The target is a bacterial VOC domain-containing protein: MDRAYKPQGYSSVSPYVVANGAQSVIDFLVESFDARQTRRYDMPDGSIMHAEVQIDDTVVMIADGGDGNPAFPIWLHVYVPDVDSSYRRALEAGGLAVDEPKEREGDPDRRGGVKDPAGNTWWIATQVS

The starting antibody Fv, with its heavy (HC) and light (LC) chains each numbered sequentially, is: VH: EVQLVQSGAEVKKPGESLKISCKGSGYTSRYYVVAWVRQMPGKGLEWMGMIFIYASATRYSPSFQGQVTISADKSITTAYLQWSSLKASDTAMYYCARLDVGFAYERYYWGQGTLVTVSS VL: DIVMTQTPLSSPVTLGQPASISCRSSQSLVDSDGNIRLSWLQQRPGQPPRLLIYKASDRASGVPDRFSGSGAGTDFTLKISRVEAEDVGVYYCMQDLNGLWTFGGGTKVEIK

Structure prediction before any mutation:
């Protein structure tokens, strides 16, 4: 039997977040979405060379930006059991409000949005109908 | 596959300077460090220190701090180990090792070694 | 520094028989993520080291399944279920917790 083509526990596509202040993104995700750091390797100067956090069924890869690997903000979407709770926790964790959670006509999701401390936008949703 | 190719064997006299090299080839991740490891004749492995080539960030073992210089030329993906004044006690095999961590797996690669002989 | 102590110093083994190598660290090698920062290296005569096992029990690519690692905290074991002639060499445990590397003293495996 052939070896599996990817390791267990990884989605076929993993977000890779390169941020100035990668630790602040990790802390935000832990506090907001119950992320759990699963791997971490630091550069000799203590900045993050590579880290991974698990959010539910998805691994998010995270590193500090630097020469030849610039940080830039991205958009991500996360489903959570209770968007109102997660949105409030994200604000308490230092996130900036982008859009308060609300329902929209014809949309089964209740959704809001926050920016994390590195400027990435997290759209947060719970399917309610 | 990443391959680490080290410079050739050296025969030197005490007091001479020396710079040996470790050049990476093949697939290249941005997320790795290069370490230098000493093996004295008939002895085990000793970590000397490491460098992140693209930022020239270094960390030394306390036993080797101030004894050697670790440096790099990122334009040719090469790390260096350097002595300003060799001693007979520097006679050893020197390995470079690379640890890649930038994705789901960590990976270790070892160079073939550079034998340095320092004798009167 | 974290001290790594290996036993035995030498392990003469009959071909086809098992070998067991022990490594003890002066402190826990479990990092803040629960990963064990312990690796096993093989150095065949006249060759550079190569990785056999990482995270205490994960075999590196291309390593035969006769090699297995186990252990937790501070006590670790490398086992070779059936020693072959190509397994002759020196085996080292290595830790890299917090980005500082240290090696055990090595265990020579030889055929008797």
């Amino acid at each position: 039997m052939d070896r599996a083509y990817k390791p267990q526990g990884y989605s076929s596509v993993s977000p890779y977040v390169v941020a100035n202040g990668a630790q602040s993104v990790i802390d935000f995700l832990v506090e907001s979405f119950d992320a759990r750091q699963t791997r971490r390797y630091d550069m000799p100067d203590g900045s993050i060379m590579h880290a991974e956090v698990q959010i539910d069924d998805t691994v998010v890869m995270i590193a500090d930006g630097g020469d030849g690997n610039p940080a830039f903000p991205i958009w991500l979407h996360v489903y959570v059991p209770d968007v109102d709770s997660s949105y409030r926790r994200a604000l308490e964790a230092g996130g900036l409000a982008v859009d308060e959670p609300k329902e929209r006509e014809g949309d089964p999701d209740r959704r809001g949005g926050v920016k994390d401390p590195a400027g990435n936008t997290w759209w947060i949703a719970t399917q309610v109908s | 596959e990443v391959q680490l190719v080290q410079s050739g064997a050296e025969v030197k006299k005490p007091g001479e300077s020396l710079k040996i090299s470790c050049k990476g080839s093949g697939y290249t991740s941005r997320y790795y460090v290069v370490a230098w490891v000493r093996q004295m004749p008939g002895k085990g492995l000793e970590w000397m220190g490491m460098i992140f080539i693209y930022a020239s960030a270094t960390r030394y073992s306390p036993s080797f701090q101030g004894q050697v210089t670790i440096s790099a030329d990122k334009s040719i993906t090469t790390a260096y180990l350097q002595w300003s004044s060799l001693k007979a006690s520097d006679t050893a095999m020197y390995y470079c090792a690379r640890l890649d961590v930038g994705f789901a797996y960590e990976r270790y690669y070892w160079g073939q070694g550079t034998l340095v002989t320092v004798s009167s | 520094d974290i001290v790594m102590t290996q036993t035995p110093l030498s392990s003469p083994v009959t071909l086809g028989q098992p070998a067991s190598i022990s490594c003890r660290s002066s402190q826990s090698l479990v990092d803040s993520d629960g990963n064990i920062r312990l690796s096993w290296l093989q150095q065949r005569p006249g060759q550079p080291p190569r990785l056999l096992i990482y995270k205490a029990s994960d075999r590196a690519s291309g390593v035969p399944d006769r090699f297995s690692g186990s252990g937790a905290g501070t006590d670790f074991t490398l086992k070779i279920s059936r020693v072959e002639a190509e397994d002759v060499g020196v085996y080292y445990c290595m830790q890299d917790l917090n980005g500082l590397w240290t090696f055990g003293g090595g265990t020579k495996v030889e055929i008797k």

All structures and effects on binding are computed predictions, not measurements.

The first variant carries HC R59->Y and HC F103->Q. The arginine hydrogen-bonds to the backbone of target P44, while the phenylalanine rests on target Y16 and bonds through its own backbone to target R39. Versus the starting design, the variant is predicted to bind far worse. It has no reliable placement on the target, so neither substitution can be singled out.

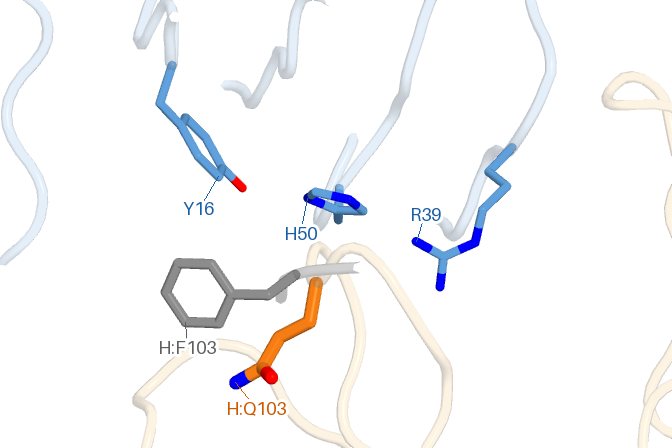
HC F103->Q overlaid on the earlier pose, with the old side chain gray, the new one orange, and target Y16, R39 and H50 blue. Throughout, dashed lines are the polar contacts of just the one model drawn; only those that persist from model to model count as bonds in the text.

HC G102->N and HC A104->Y alter a glycine that grazes target H50 and an alanine lying against target Y10. The prediction here is much weaker binding. No dependable complex emerges, possibly because this stretch of CDR-H3 has little room for larger side chains.

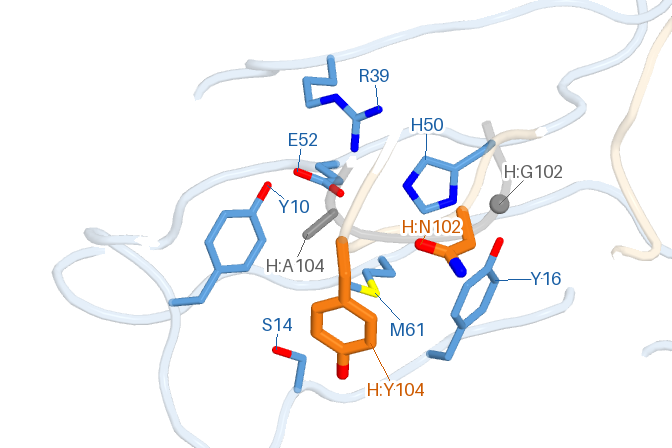
HC A104->Y and HC G102->N overlaid on the earlier pose, near target Y10, H50 and E52.

HC F103->H changes the ring on target Y16, and HC E106->W replaces a glutamate that just reaches target R39. The binder bearing both falls far below the current lead in predicted binding. Its position is uncertain, although a more polar ring and the loss of an acid near an arginine are both plausible costs.

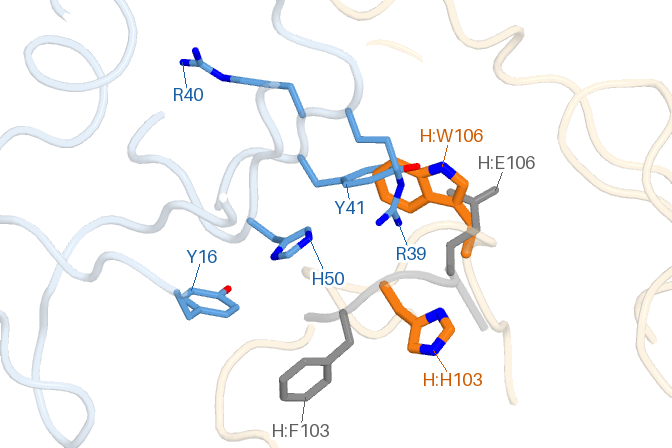
HC F103->H and HC E106->W overlaid on the earlier pose, near target Y16, R39 and Y41.

HC R30->Y and HC Y105->L replace a hydrogen-bond partner of target N69 and a ring resting on target P7. Relative to the current lead, modelled binding is worse. HC Y30 lies against target G68 and N69 and bonds to the G68 backbone, while HC L105 still meets target P7. These contacts do not explain the decline.

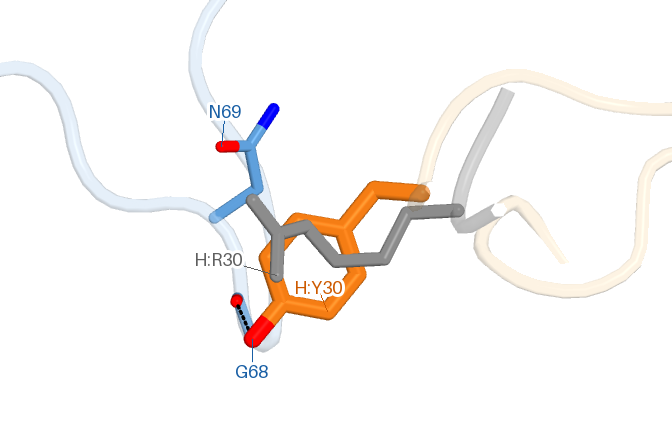
HC R30->Y beside target G68 and N69.

HC F52->W enlarges the ring against target M43 and P44, and HC V101->L lengthens the side chain against target Y41 and M49. This variant is expected to bind far worse. It cannot be placed with confidence, and since both residues remain hydrophobic, crowding at either site is a reasonable inference.

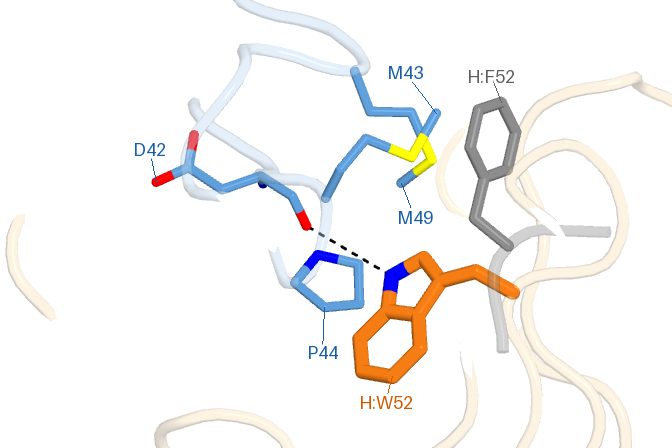
HC F52->W with target D42, M43, P44 and M49.

HC F52->Y and HC E106->D revisit the ring on target M43 and P44 and the glutamate at the edge of target R39. The resulting binder outperforms the current lead in the prediction, and both substitutions are carried forward. HC Y52 additionally reaches target M49, HC D106 forms a salt bridge with target R39 and a hydrogen bond to Y41, and the HC V101 backbone bonds to target R39. The shorter acid may position its charge better, though its effect is not isolated.

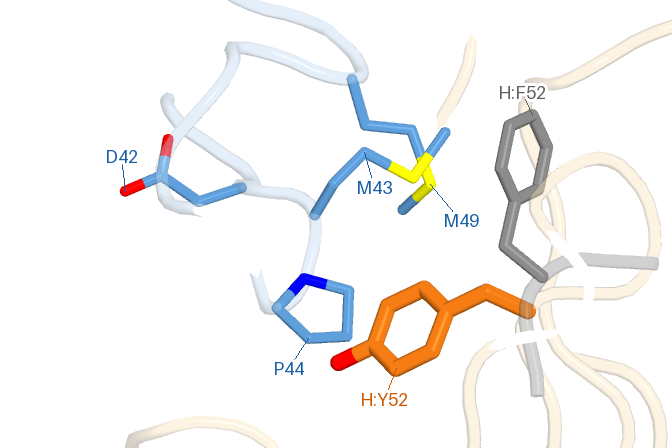
HC F52->Y with target D42, M43, P44 and M49.

HC A57->K and HC V101->K replace small nonpolar residues, the first touching target P44 and the second target Y41 and M49. Versus the current lead, predicted binding is far worse. No reliable arrangement is found; burying a charge against either nonpolar patch would probably be costly.

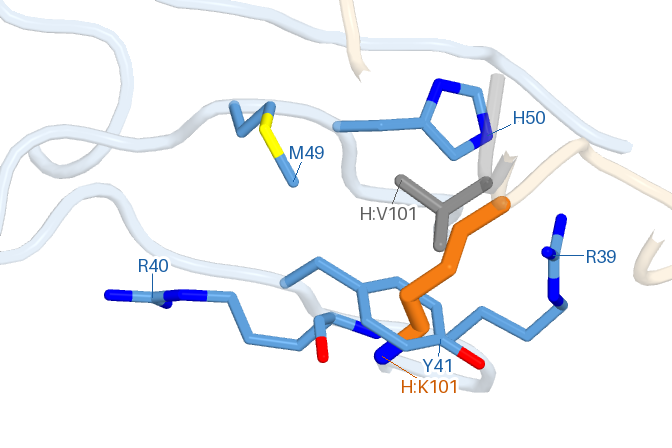
HC V101->K overlaid on the earlier pose, near target R39, Y41 and M49.

HC Y31->F alters a tyrosine that contacts target Y16, M49 and A63 and hydrogen-bonds to N69, while HC Y105->I alters the one on target P7. The computed result is weaker binding. HC F31 retains only target Y16 and M49, and HC I105 retains target P7. Nearby, the HC F103 backbone loses a bond to target H50 as that of HC A104 gains one to target Y10, leaving the cause unclear.

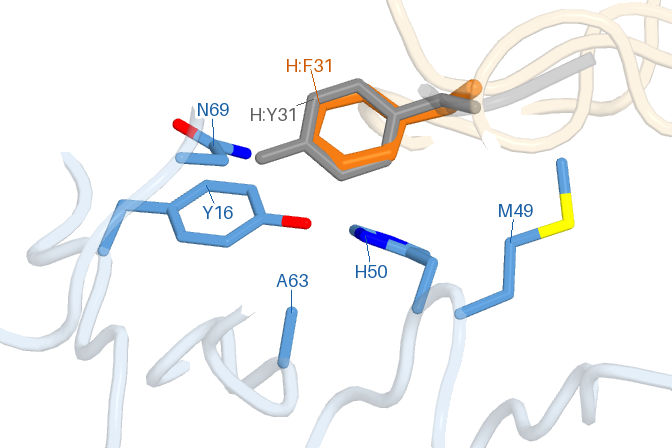
HC Y31->F with target Y16, M49, A63 and N69.

HC F103->R, LC D33->N and LC R37->W span both chains. The original residues contact, respectively, target Y16, the target strand from Q37 to R40, and target Y41. This binder is predicted to underperform the current lead by a wide margin. There is no trustworthy structure to interpret, but every replacement of HC F103 so far accompanies a large loss, suggesting that its ring matters.

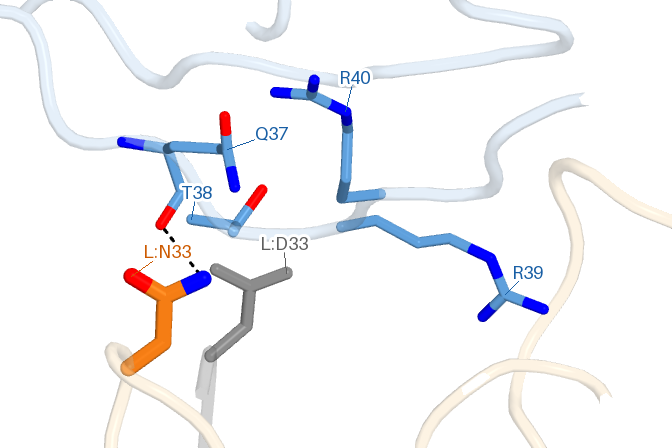
LC D33->N with target Q37, T38, R39 and R40.

The next variant combines HC R30->N, HC Y105->R and LC D31->H. In the current lead, HC R30 touches target N69 and bonds to the D64 backbone, HC Y105 rests on target P7, and LC D31 has no stable partner. Predicted binding improves, and all three substitutions are kept. HC N30 makes no lasting contact, HC R105 still meets target P7, and LC H31 settles against target R40. That added packing may help, as may a new contact between HC Y54 and target N69, but the credit cannot be divided.

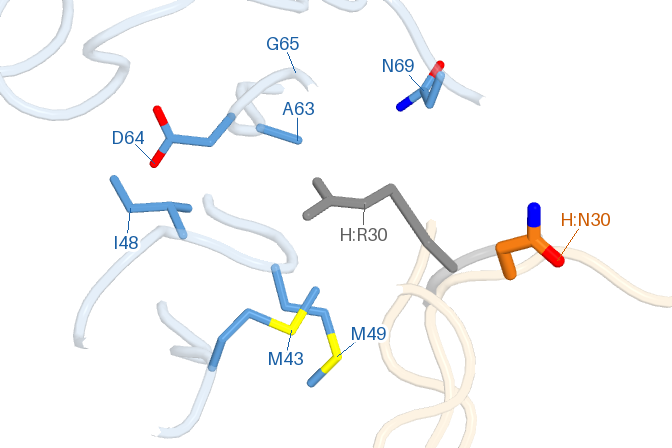
HC R30->N with target residues including D64, G65 and N69.

HC Y31->L removes the ring contacting target Y16, M49, A63 and N69, and HC A55->R extends an alanine touching target M43. The prediction is again stronger binding, and this variant becomes the current lead. HC L31 keeps only target M49. HC R55 keeps target M43 and adds a salt bridge to D45 and hydrogen bonds to S47 and the G65 backbone. HC Y54 also gains packing, and HC N30 now bonds to the target D67 backbone. Arginine seems well suited to this site, offering a nonpolar stem to the methionine and a charged tip to the acidic loop, although the leucine may contribute too.

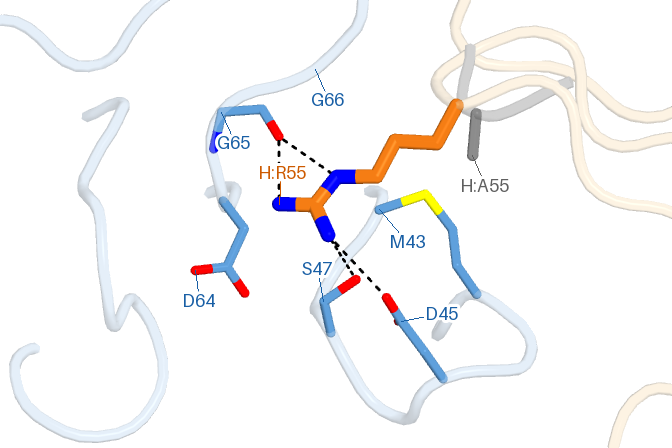
HC A55->R with target M43, D45, S47 and G65.

HC N30->V and HC R59->K replace the asparagine bonded to target D67 and the arginine now lying on target P44. The binder bearing them is modelled to underperform the current lead. Neither new residue holds a contact, and both HC Y54 and framework residue HC K74 lose their bonds to target D67. A looser hold on that loop may account for the result.

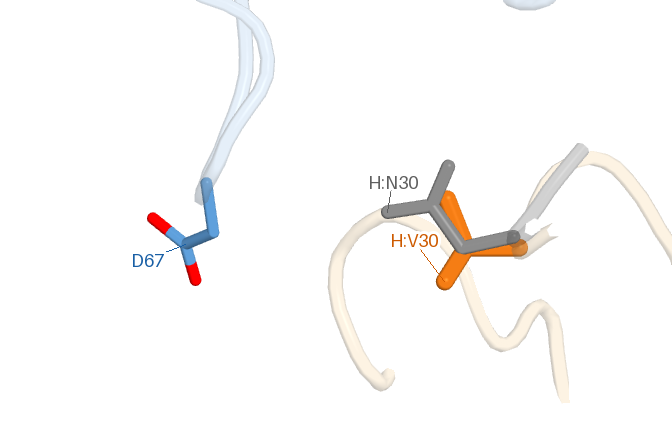
HC N30->V beside target D67.

HC L31->F and LC H31->D change the leucine on target M49 and the histidine on target R40. The variant is predicted to bind about as well as the current lead, which is retained. HC F31 adds a contact with target Y16, whereas LC D31 makes none and HC D106 loses target Y41. Gains and losses may roughly cancel.

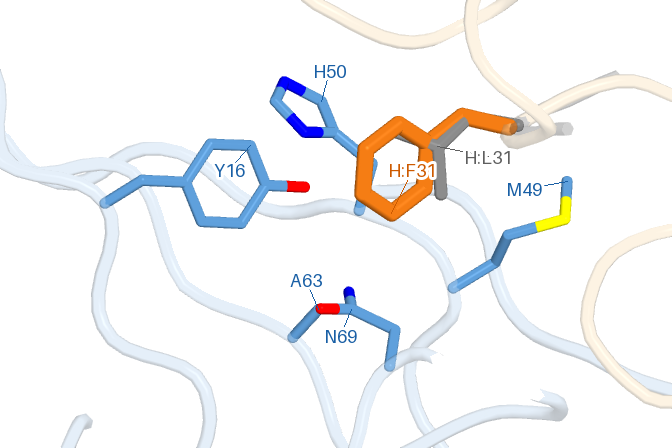
HC L31->F with target residues including Y16 and M49.

HC R55->N, HC R59->F and LC N35->T replace, in turn, the arginine bridging to target D45, the arginine on target P44 and an asparagine bonded to the target T38 backbone. Here the expected binding is worse. HC F59 spreads over target M43, P44 and D45, but HC N55 only brushes target D67 and LC T35 has no steady partner. The lost polar interactions probably outweigh the new packing.

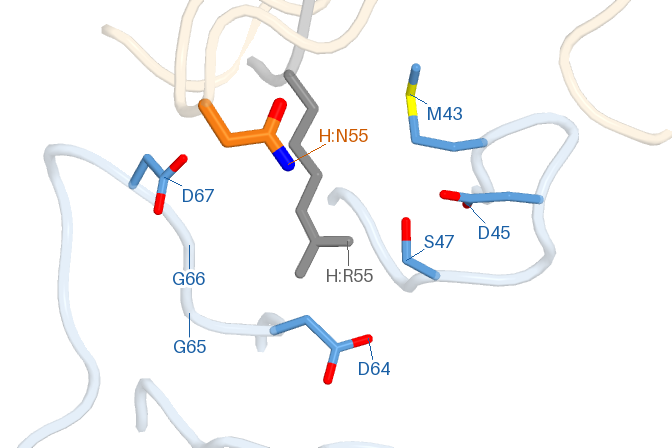
HC R55->N with target M43, D45, S47 and D67.

HC G102->D and HC A104->L enlarge the residues beside target H50 and Y10, while LC D33->Y replaces an aspartate lying along target T38 to R40. This binder falls far short of the current lead in predicted binding. HC D102 gains nothing, HC L104 additionally reaches target P7, and LC Y33 contacts target Q37 and R40 but gives up the bond to the R40 backbone. HC D106 also loses target Y41. As with the earlier enlargement at HC 102 and 104, bulk may disturb the fit of CDR-H3, and an unpaired charge could add to the cost.

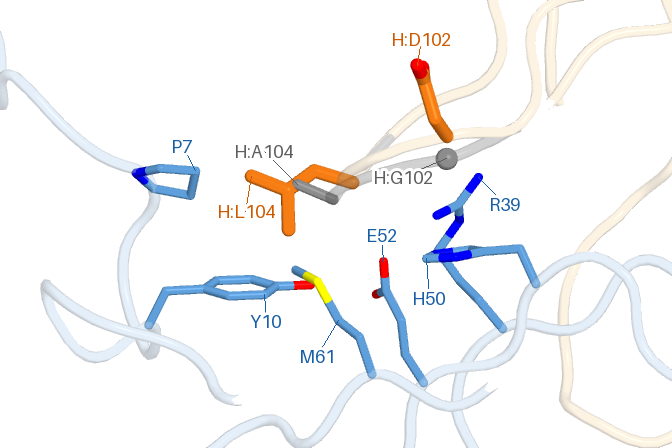
HC A104->L and HC G102->D with target P7, Y10, H50 and E52.

HC A57->V and HC R59->M alter two residues that both rest on target P44. Versus the current lead, computed binding is about equal, and neither substitution is adopted. Both new side chains keep that contact, suggesting that nonpolar packing suffices there.

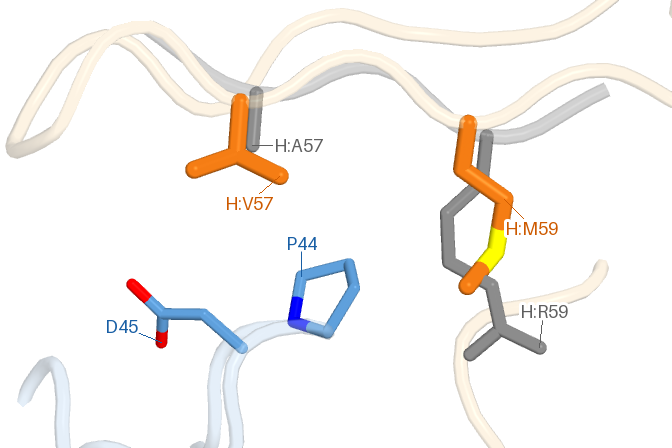
HC A57->V and HC R59->M with target P44 and D45.

The best design overall carries HC R30->N, Y31->L, F52->Y, A55->R, Y105->R and E106->D, together with LC D31->H. It is predicted to bind far better than the starting design, through a confidently modelled interface. Its sequence is: VH: EVQLVQSGAEVKKPGESLKISCKGSGYTSNLYVVAWVRQMPGKGLEWMGMIYIYRSATRYSPSFQGQVTISADKSITTAYLQWSSLKASDTAMYYCARLDVGFARDRYYWGQGTLVTVSS VL: DIVMTQTPLSSPVTLGQPASISCRSSQSLVHSDGNIRLSWLQQRPGQPPRLLIYKASDRASGVPDRFSGSGAGTDFTLKISRVEAEDVGVYYCMQDLNGLWTFGGGTKVEIK

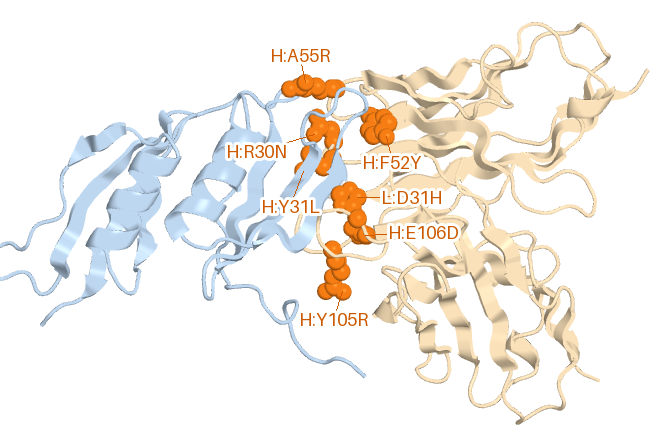
The final complex, with the target pale blue, the binder pale orange and the side chains that differ from the start as orange spheres.

The predictions favor a binder that holds both the target's strands and its adjoining loops, although each preference is inferred from substitutions made in combination. On the strands, they favor compact, hydrophobic HC V101 against target Y41 and M49, aromatic HC F103 on target Y16, and a short acid at HC 106 paired with target R39. LC H31, D33, N35 and R37 line the target strand from T38 to Y41. On the loops, they favor tyrosines at HC 52 and 54 over target M43 and M49, arginine at HC 55 facing target D45, and polar partners for target D67 in HC N30 and K74. HC 31 accepts leucine or phenylalanine, and HC 57 and 59 tolerate moderate nonpolar side chains on target P44. The changes to avoid, on these predictions, are replacing HC F103, enlarging HC G102 and A104, adding bulk or charge at HC 101, and removing the polar contacts to target D45 and D67.